# Prolyl 4-hydroxylase alpha subunit domain protein and a 67-residue minibinder: which mutations matter?

The target is a prolyl 4-hydroxylase alpha subunit Fe(2+) 2OG dioxygenase domain-containing protein from Sulfuricaulis.

Target sequence: MGPVKNPESNAGSSLYRIGECRDCDALNAALLARIKLLSQDEIVRRHHYLGGRYENIYLKLESVPELRVILDLATAQAAHLLSRPKQHLRLGWWLNIMQPGDITYPHTHDEGDELLSGVYYIEAPPRSGRLLLMQDAQRAEIEPQAGRFVYFAPDVIHEVTRNESGHPRISIGFNLGPAQA

Starting binder sequence: MADYRKLSPELRRLALAQIEDVLRAAGLADEITAEEYLAEDPTIGDFPGSPDYERRVRRGEIKPFAQ

In silico complex, binder last:
Amino acid sequence: MGPVKNPESNAGSSLYRIGECRDCDALNAALLARIKLLSQDEIVRRHHYLGGRYENIYLKLESVPELRVILDLATAQAAHLLSRPKQHLRLGWWLNIMQPGDITYPHTHDEGDELLSGVYYIEAPPRSGRLLLMQDAQRAEIEPQAGRFVYFAPDVIHEVTRNESGHPRISIGFNLGPAQA
Amino acid sequence: MADYRKLSPELRRLALAQIEDVLRAAGLADEITAEEYLAEDPTIGDFPGSPDYERRVRRGEIKPFAQ
């Protein structure tokens, strides 16, 4: 079994795959330190304004160089899941910070040529929000966990429930698509 | 894209171990090392807002990612 596998007991297991970054504490701590130091001129773009915040924050990778590890791992795991060489894929990514009380609203990623969507959790306190996936009559709820990847098809509707913890929930969202249209 | 040279030795080692796991699961571990795999360019690390990304989208070379 590879680093990505179906959960054994989840009723919606056909909707997603789980991946892991093992022994991630030092990496996630480095990522958090970088994110805390971000200045406004390091933000390339903000998008998806809902509920009083931008859900997607786009950064220069040079501002968070340790993130390259996660992006390369996501590309490798996605290449395996899709049975494609990584040279056939391109990756787009963004930062999502959910403060206490924030929600990520329901949406899909199927307006382009996306092949796979995913999320990586850098910081996920208890009660900080569950990922809800919905497609047709199927539903799944996934707890965030630092070091976890969740992959799903771009046309799966997804949202994150309210962060009811007292701390930020910090994740990297991403899409994989063909390198050429 | 950031260069792995700027990562601590510990983080670089962790990164290689993660890639080794993926290559093993994919049945590729006897064909390529994690170091060789990471040395191959990832296919186009395009990000919204970069000049190359916007140019390529306008030219129809790639489609914009949805949010």

The structures and the binding effects described here are all computed, not measured, so experiments could show something different.

1. What does p.Gln18Asn do in the binder's second helix? Gln18 lies against the target's Cys21, Arg22 and Leu73, and its side chain hydrogen-bonds to the backbone of Arg22. Shortening it by one carbon keeps the amide. The variant is predicted to boost binding, and it becomes the running best. Asn18 makes the same contacts as Gln18, so the gain doesn't come from a new partner there. The shorter side chain may simply fit better. Nearby, the binder's Asp3 now forms a salt bridge with the target's Arg68.

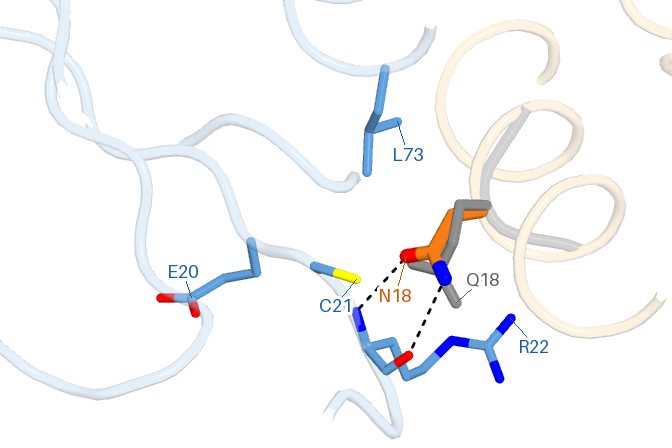
Close-up of p.Gln18Asn, with the old side chain gray, the new one orange and the target's Glu20, Cys21, Arg22 and Leu73 blue. Only one of the repeated predictions is pictured each time, with dashes for its possible hydrogen bonds; the text counts only contacts that most of the models share.

2. Can the loop residue Phe47 take a hydroxyl, as p.Phe47Tyr? In the running best, the Phe47 ring rests on the target's Trp93. The mutation is computed to be neutral, so Phe47 stays. Tyr47 touches Leu59, Lys60 and Trp93 only lightly, while the binder's Ile44 picks up contact with Leu71. An aromatic ring is kept either way, which may be why little changes.

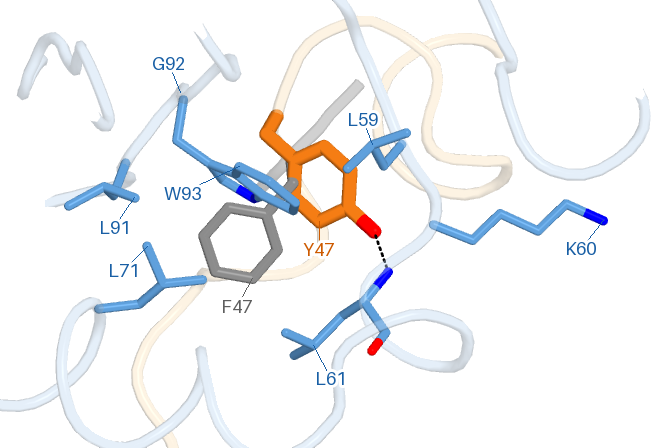
Close-up of p.Phe47Tyr, with target residues including Leu59, Lys60, Leu71 and Trp93.

3. What if a long, positive side chain replaces a tiny one near the binder's C-terminus, as p.Ala66Arg? Ala66 sits against the target's Glu111, and its backbone hydrogen-bonds to Glu114. No real difference is expected from this variant, and the running best is unchanged. Arg66 does gain a salt bridge with Glu111 and a backbone hydrogen bond to His109. However, Asp3 loses its salt bridge with Arg68 at the other end of the binder, which may offset the gain.

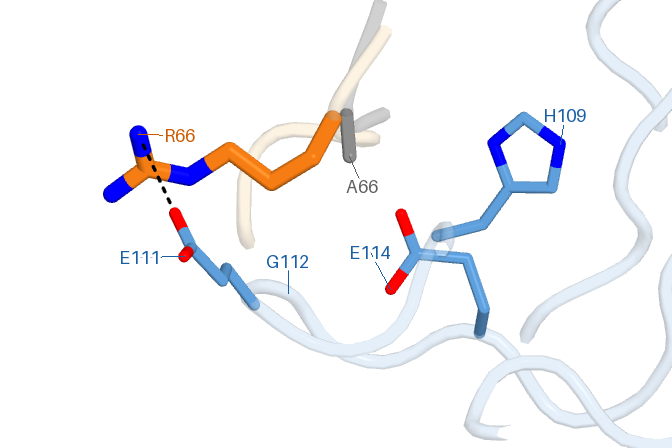
Close-up of p.Ala66Arg, with the target's His109, Glu111, Gly112 and Glu114.

4. How does p.Phe47Tyr fare when p.Ser50Asn comes with it? Phe47 rests on Trp93, as before, and Ser50, in the same loop, has no steady target contact. The pair comes out ahead in the prediction, and both mutations are carried forward. Tyr47 now lies against the target's Tyr58 and Leu59, and the binder's Gly45 gains a backbone pairing with Leu91. Asn50 still touches nothing steadily. Because p.Phe47Tyr alone was neutral, Asn50 may matter, perhaps through the loop itself, but the contacts don't show how.

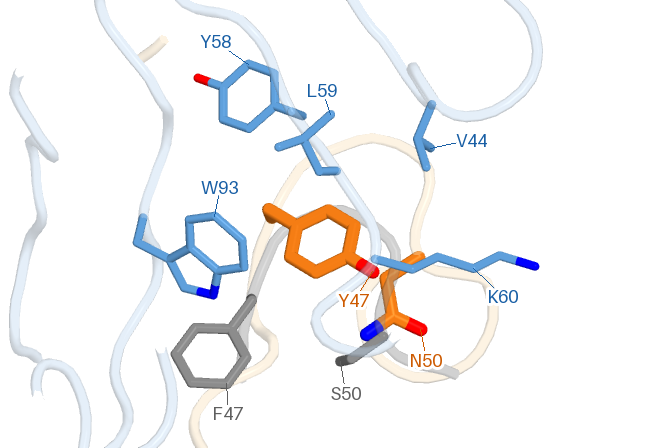
Close-up of p.Phe47Tyr with p.Ser50Asn, the old binder laid onto the new pose, with the target's Val44, Tyr58, Leu59, Lys60 and Trp93.

5. Does a charged side chain suit position 26, at the end of helix 2, in p.Ala26Glu? Ala26 makes a small contact with the target's His80. The prediction puts this variant level with the running best, which stays as it was. Glu26 hydrogen-bonds to His80, both to its backbone and to its side chain, yet Val22 loses its contact with Gln77. The new polar contacts may be balanced by that loss and by the cost of taking water off a charged group.

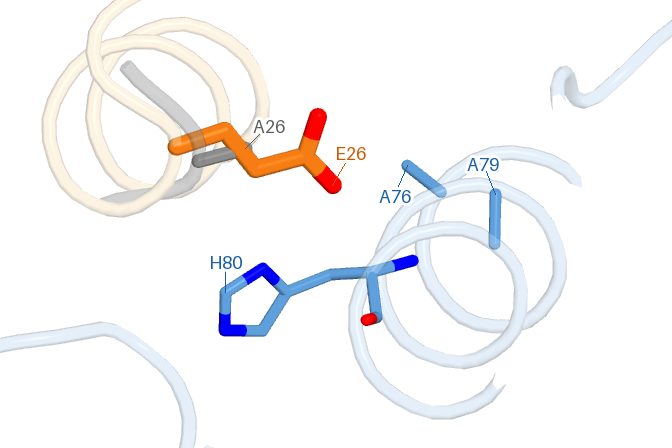
Close-up of p.Ala26Glu, with the target's Ala76, Ala79 and His80.

6. What follows from lengthening an acid by one carbon, as p.Asp41Glu? Asp41 is a loop residue that forms a salt bridge with the target's Arg68. The mutation is expected to help, and Glu41 joins the running best. Surprisingly, Glu41 only grazes Arg68. Instead, Asp3 now lies against that arginine, Glu40 against Gln87 and Ile44 against Leu91. These neighboring contacts may account for the gain, but the lost salt bridge doesn't explain it.

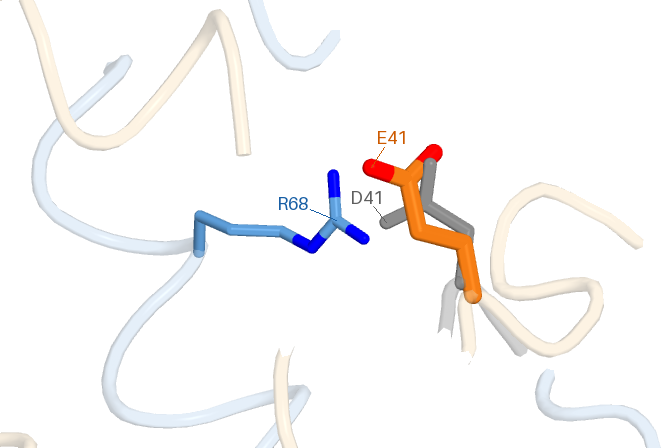
Close-up of p.Asp41Glu, with the target's Arg68.

7. With Asn50 and Glu41 in place, what does taking the hydroxyl away again do, as p.Tyr47Phe? Tyr47 packs against the target's Tyr58, Leu59 and Trp93, and its side chain hydrogen-bonds to the backbone of Leu59. Binding is predicted to stay about the same, so Tyr47 is kept. Phe47 holds on to Tyr58 and Trp93 but loses the hydrogen bond. The aromatic ring probably matters more here than the hydroxyl.

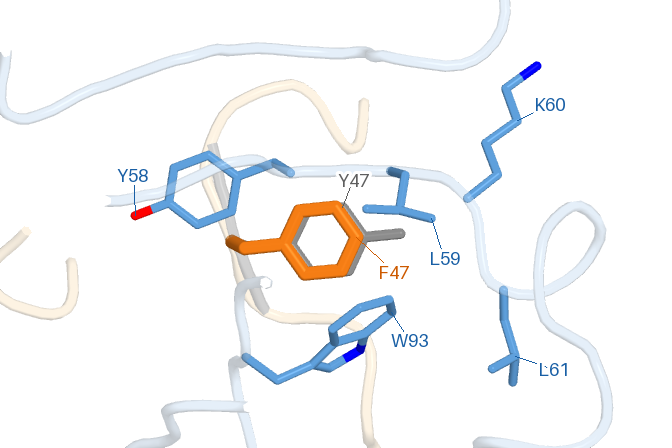
Close-up of p.Tyr47Phe, with target residues including Tyr58, Leu59 and Trp93.

8. Is there room for a side chain at loop position 60, as p.Gly60Asn? Gly60 only brushes the target's Ala181. The variant is computed to be neither favorable nor unfavorable, and Gly60 remains. Asn60 brushes Ala181 just as lightly, so a small effect is unsurprising. Two contacts elsewhere disappear, Glu40 with Gln87 and Gln67 with Tyr58, without a clear effect on the prediction.

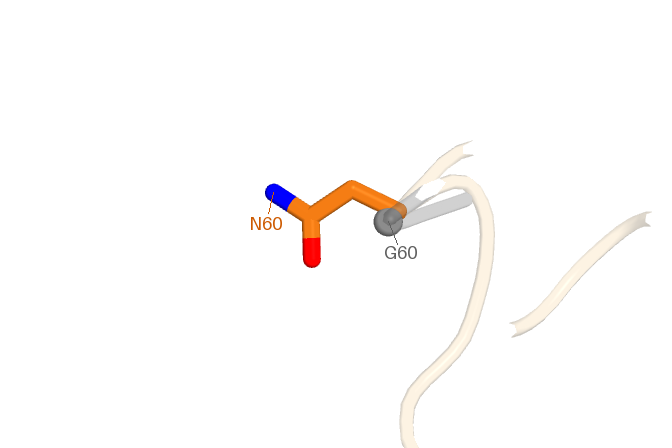
Close-up of p.Gly60Asn, where no target residue is close enough to be drawn.

9. What happens when p.Leu11Glu puts an acid on the face of helix 2? Leu11 packs against the target's Ala26 and Leu27, and also against Glu66. This mutation is predicted to diminish binding, and Leu11 stays. Glu11 loses the greasy contacts and places its negative charge near that of Glu66. Repulsion between the two, along with the lost hydrophobic packing, is the likely reason.

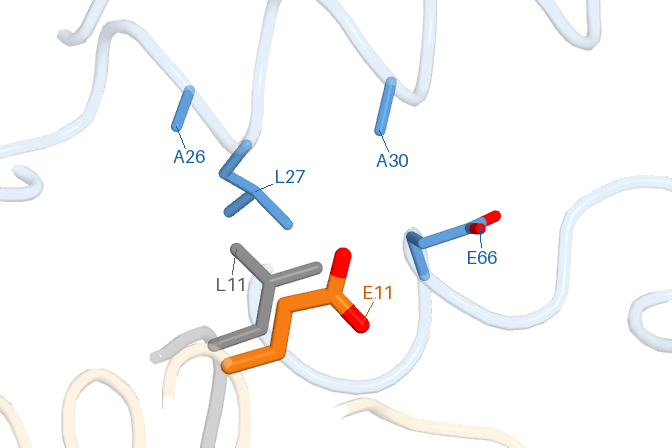
Close-up of p.Leu11Glu, with the target's Ala26, Leu27, Ala30 and Glu66.

10. How do two loop mutations, p.Asp46Ala and p.Phe65Tyr, behave together? Asp46 forms a salt bridge with the target's Arg90 and pairs with Leu91 through its backbone. Phe65 fills a site lined by Arg90, Leu91, Gly92, Glu114, Asn175, Leu176 and Gly177. The pair comes out behind in the prediction, so neither is kept. Ala46 has no charge to offer Arg90. Tyr65 gains a hydrogen bond to the backbone of Gly177 but touches fewer residues. Both changes could contribute, and this variant cannot separate them.

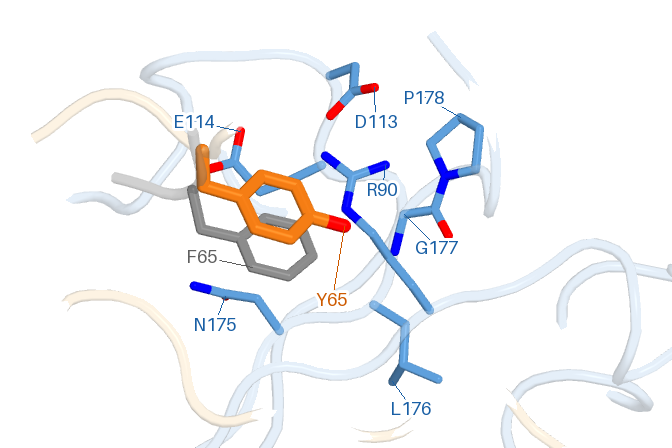
Close-up of p.Phe65Tyr, with target residues including Arg90, Asp113, Glu114 and Gly177.

11. Would a larger ring do more at position 14 of helix 2, as p.Leu14Phe? Leu14 touches only the target's Leu27. The variant is expected to hurt, and Leu14 is retained. Phe14 in fact reaches more of the target: Cys21, Arg22, Asp23, Cys24, Leu27 and Val69. More contact is not better here, perhaps because the bulkier ring fits poorly. Leu11, Glu40 and Ile44 each lose a contact as well.

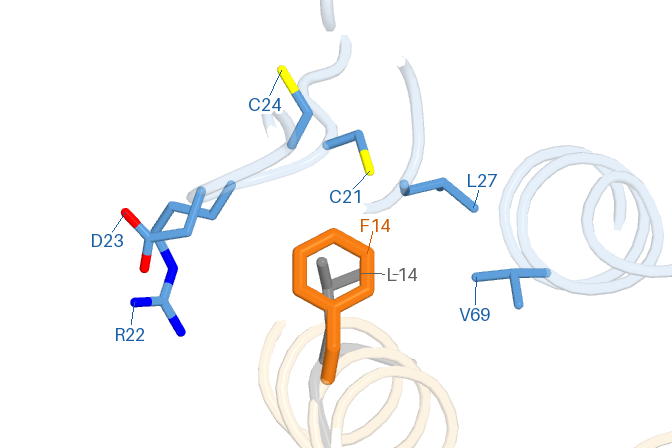
Close-up of p.Leu14Phe, with the target's Cys21, Arg22, Asp23, Cys24, Leu27 and Val69.

12. Can an uncharged side chain stand in at position 54, in helix 4, as p.Glu54Met? Glu54 forms a salt bridge with the target's Arg45. The mutation is computed to be unfavorable, and Glu54 stays. Met54 finds no steady partner, and the whole binder shifts in its modelled pose. Losing the negative charge opposite Arg45 is a plausible cause.

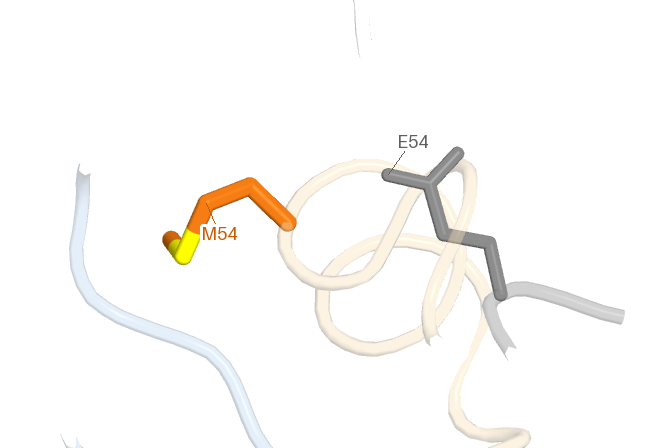
Close-up of p.Glu54Met, the old binder laid onto the new pose, where no target residue is close enough to be drawn.

13. What do p.Tyr37Leu and p.Ile62Thr do as a pair? Tyr37, in helix 3, packs against the target's Ala76 and Lys86, and its backbone hydrogen-bonds to Lys86. Ile62, in a loop, packs against Arg90. Together they are predicted to weaken binding, and both original residues remain. Leu37 keeps Lys86 but loses Ala76, while Thr62 swaps packing for a hydrogen bond to Arg90. Reduced nonpolar contact may be to blame, though the share of each mutation is unknown.

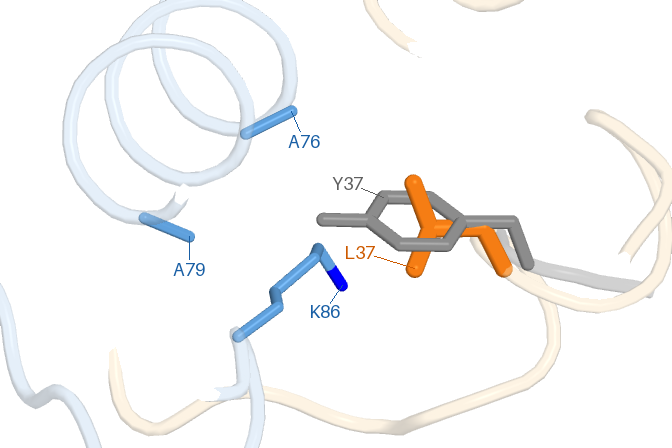
Close-up of p.Tyr37Leu, with the target's Ala76, Ala79 and Lys86.

14. Does the length of the acid matter at position 3, in helix 1, as p.Asp3Glu? Asp3 packs against the target's Arg68 and forms a salt bridge with it. The variant is expected to make little difference, and Asp3 stays. Glu3 still lies against Arg68, though without a steady salt bridge. The negative charge is retained, which may be enough at this position.

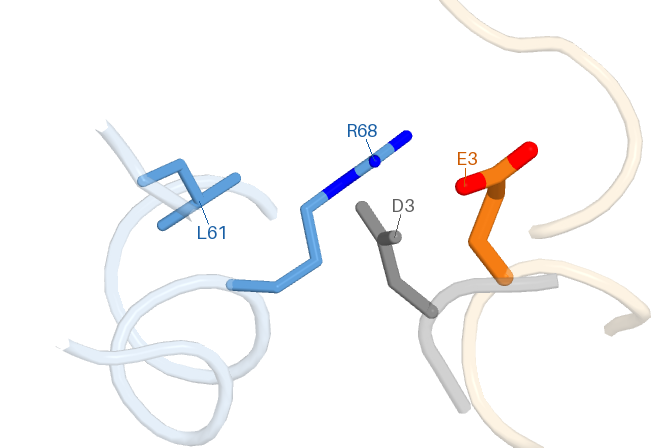
Close-up of p.Asp3Glu, with the target's Leu61 and Arg68.

15. What if the rigid loop residue at position 48 becomes flexible, as p.Pro48Leu? Pro48 packs against the target's His47 and Tyr58. The mutation comes out behind in the prediction, and Pro48 is kept. Leu48 holds on to Tyr58 but loses His47, the pose shifts, and Ile44 gives up its backbone hydrogen bond to Trp93. Proline's stiffness may help hold this loop in place.

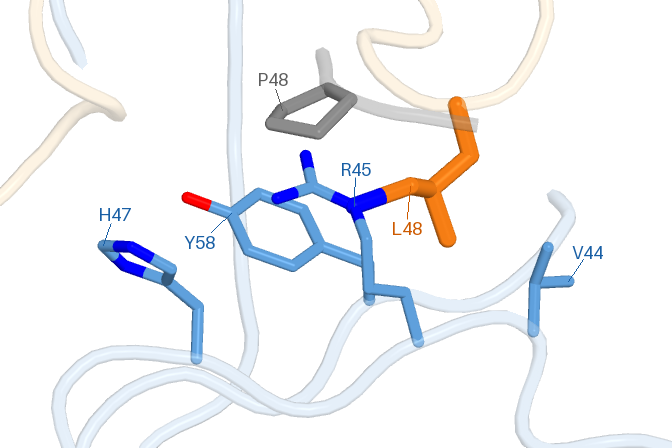
Close-up of p.Pro48Leu, with the target's Val44, Arg45, His47 and Tyr58.

16. How does p.Glu54Met fare when joined by p.Glu61Asp? Glu54 bridges to Arg45, and Glu61, in a loop near the C-terminus, pairs with the target's Ala181 through its backbone. The pair is predicted to diminish binding, so the running best stands. Neither Met54 nor Asp61 has a steady contact, the pose shifts, and Asp3 loses Arg68. As p.Glu54Met was unfavorable alone, it may account for much of this. The effect of Asp61 remains unclear.

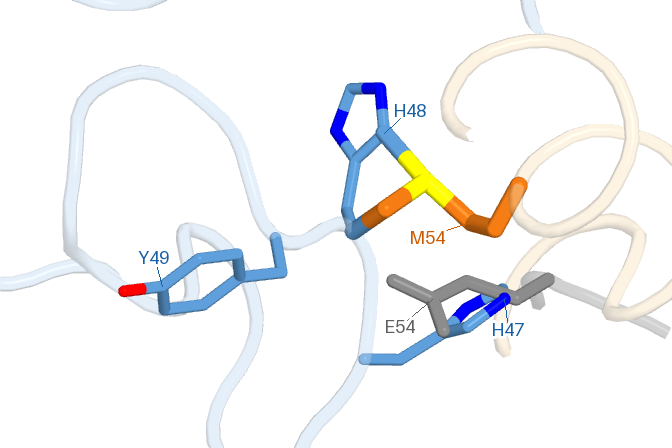
Close-up of p.Glu54Met from the variant that also carries p.Glu61Asp, the old binder laid onto the new pose, with the target's His47, His48 and Tyr49.

17. Is a slightly smaller side chain enough at loop position 44, as p.Ile44Val? Ile44 packs against the target's Arg68, Leu71 and Leu91, and its backbone hydrogen-bonds to Trp93. The prediction shows no meaningful change, and Ile44 remains. Val44 reproduces every one of those contacts. Both side chains are branched and nonpolar, so the similar result makes sense.

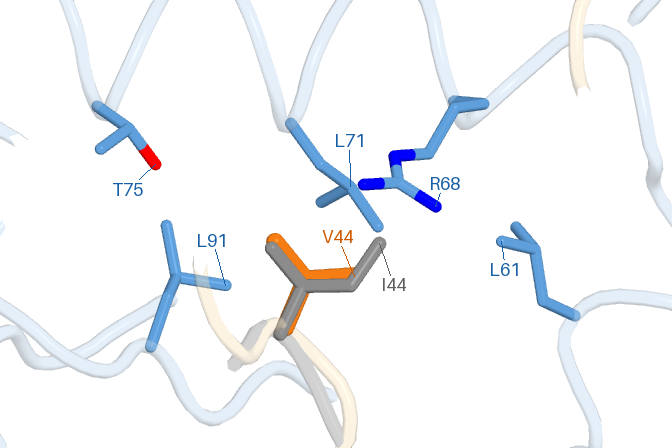
Close-up of p.Ile44Val, with target residues including Arg68, Leu71 and Leu91.

18. What comes of p.Asn18Gln, which restores the starting residue, together with p.Asp46Trp? Asn18 sits on Cys21, Arg22 and Leu73 and hydrogen-bonds to the backbone of Arg22. Asp46 has its salt bridge with Arg90 and its backbone pairing with Leu91. The pair is computed to be strongly unfavorable, and neither mutation is kept. Gln18 makes the same contacts as Asn18, whereas Trp46 packs on Arg90 but loses both the salt bridge and the pairing. That points toward position 46, though the two effects are not separated.

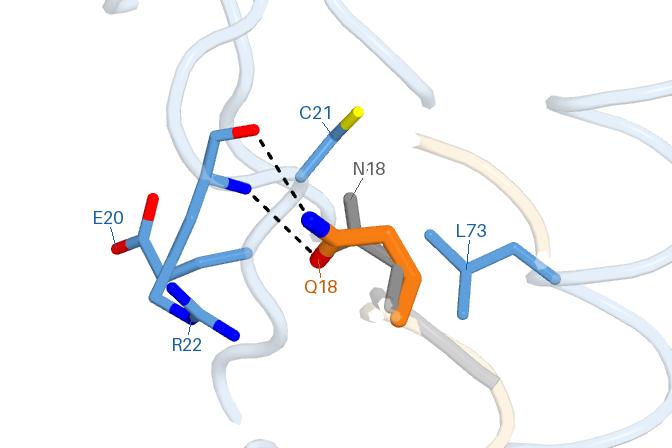
Close-up of p.Asn18Gln, with the target's Glu20, Cys21, Arg22 and Leu73.

The overall best is therefore the variant carrying p.Gln18Asn, p.Asp41Glu, p.Phe47Tyr and p.Ser50Asn, predicted to bind far better than the starting design.

Final binder sequence: MADYRKLSPELRRLALANIEDVLRAAGLADEITAEEYLAEEPTIGDYPGNPDYERRVRRGEIKPFAQ

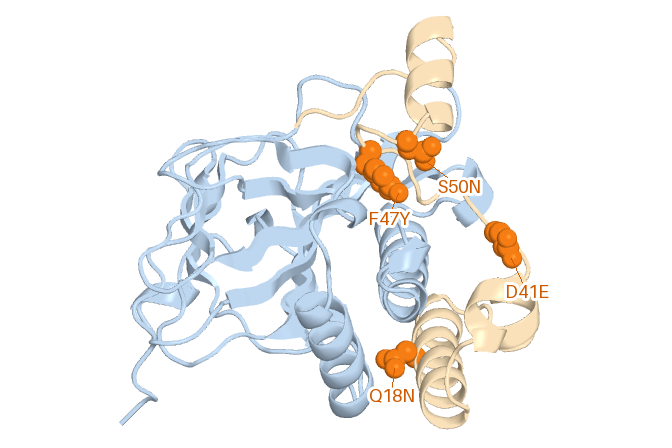
The whole final complex, with the target pale blue, the binder pale orange and the side chains that differ from the start shown as orange spheres.

What does this target want from a binder? The predictions favor nonpolar side chains on helix 2, with leucine at 11 and 14: an acid near the target's Glu66 and a bulkier ring at 14 both look costly. Position 18 favors a short amide beside Arg22. The target's arginines call for acids, most clearly Glu54 opposite Arg45. Asp46 opposite Arg90 also looks important, but it was only ever changed alongside another residue. Position 3 accepts either acid near Arg68.

In the loops, the predictions favor proline at 48, an aromatic ring at 47 and a branched nonpolar residue at 44. Phe65, Tyr37 and Ile62 appear worth keeping, with less certainty, since each was changed only in a pair. Glu41 and the Tyr47 and Asn50 pair are favored for reasons the contacts leave open. Positions 26, 60 and 66 tolerate the changes tried. Above all, added contacts do not guarantee a better prediction, and losing a well-matched charge or nonpolar contact often goes with a worse one.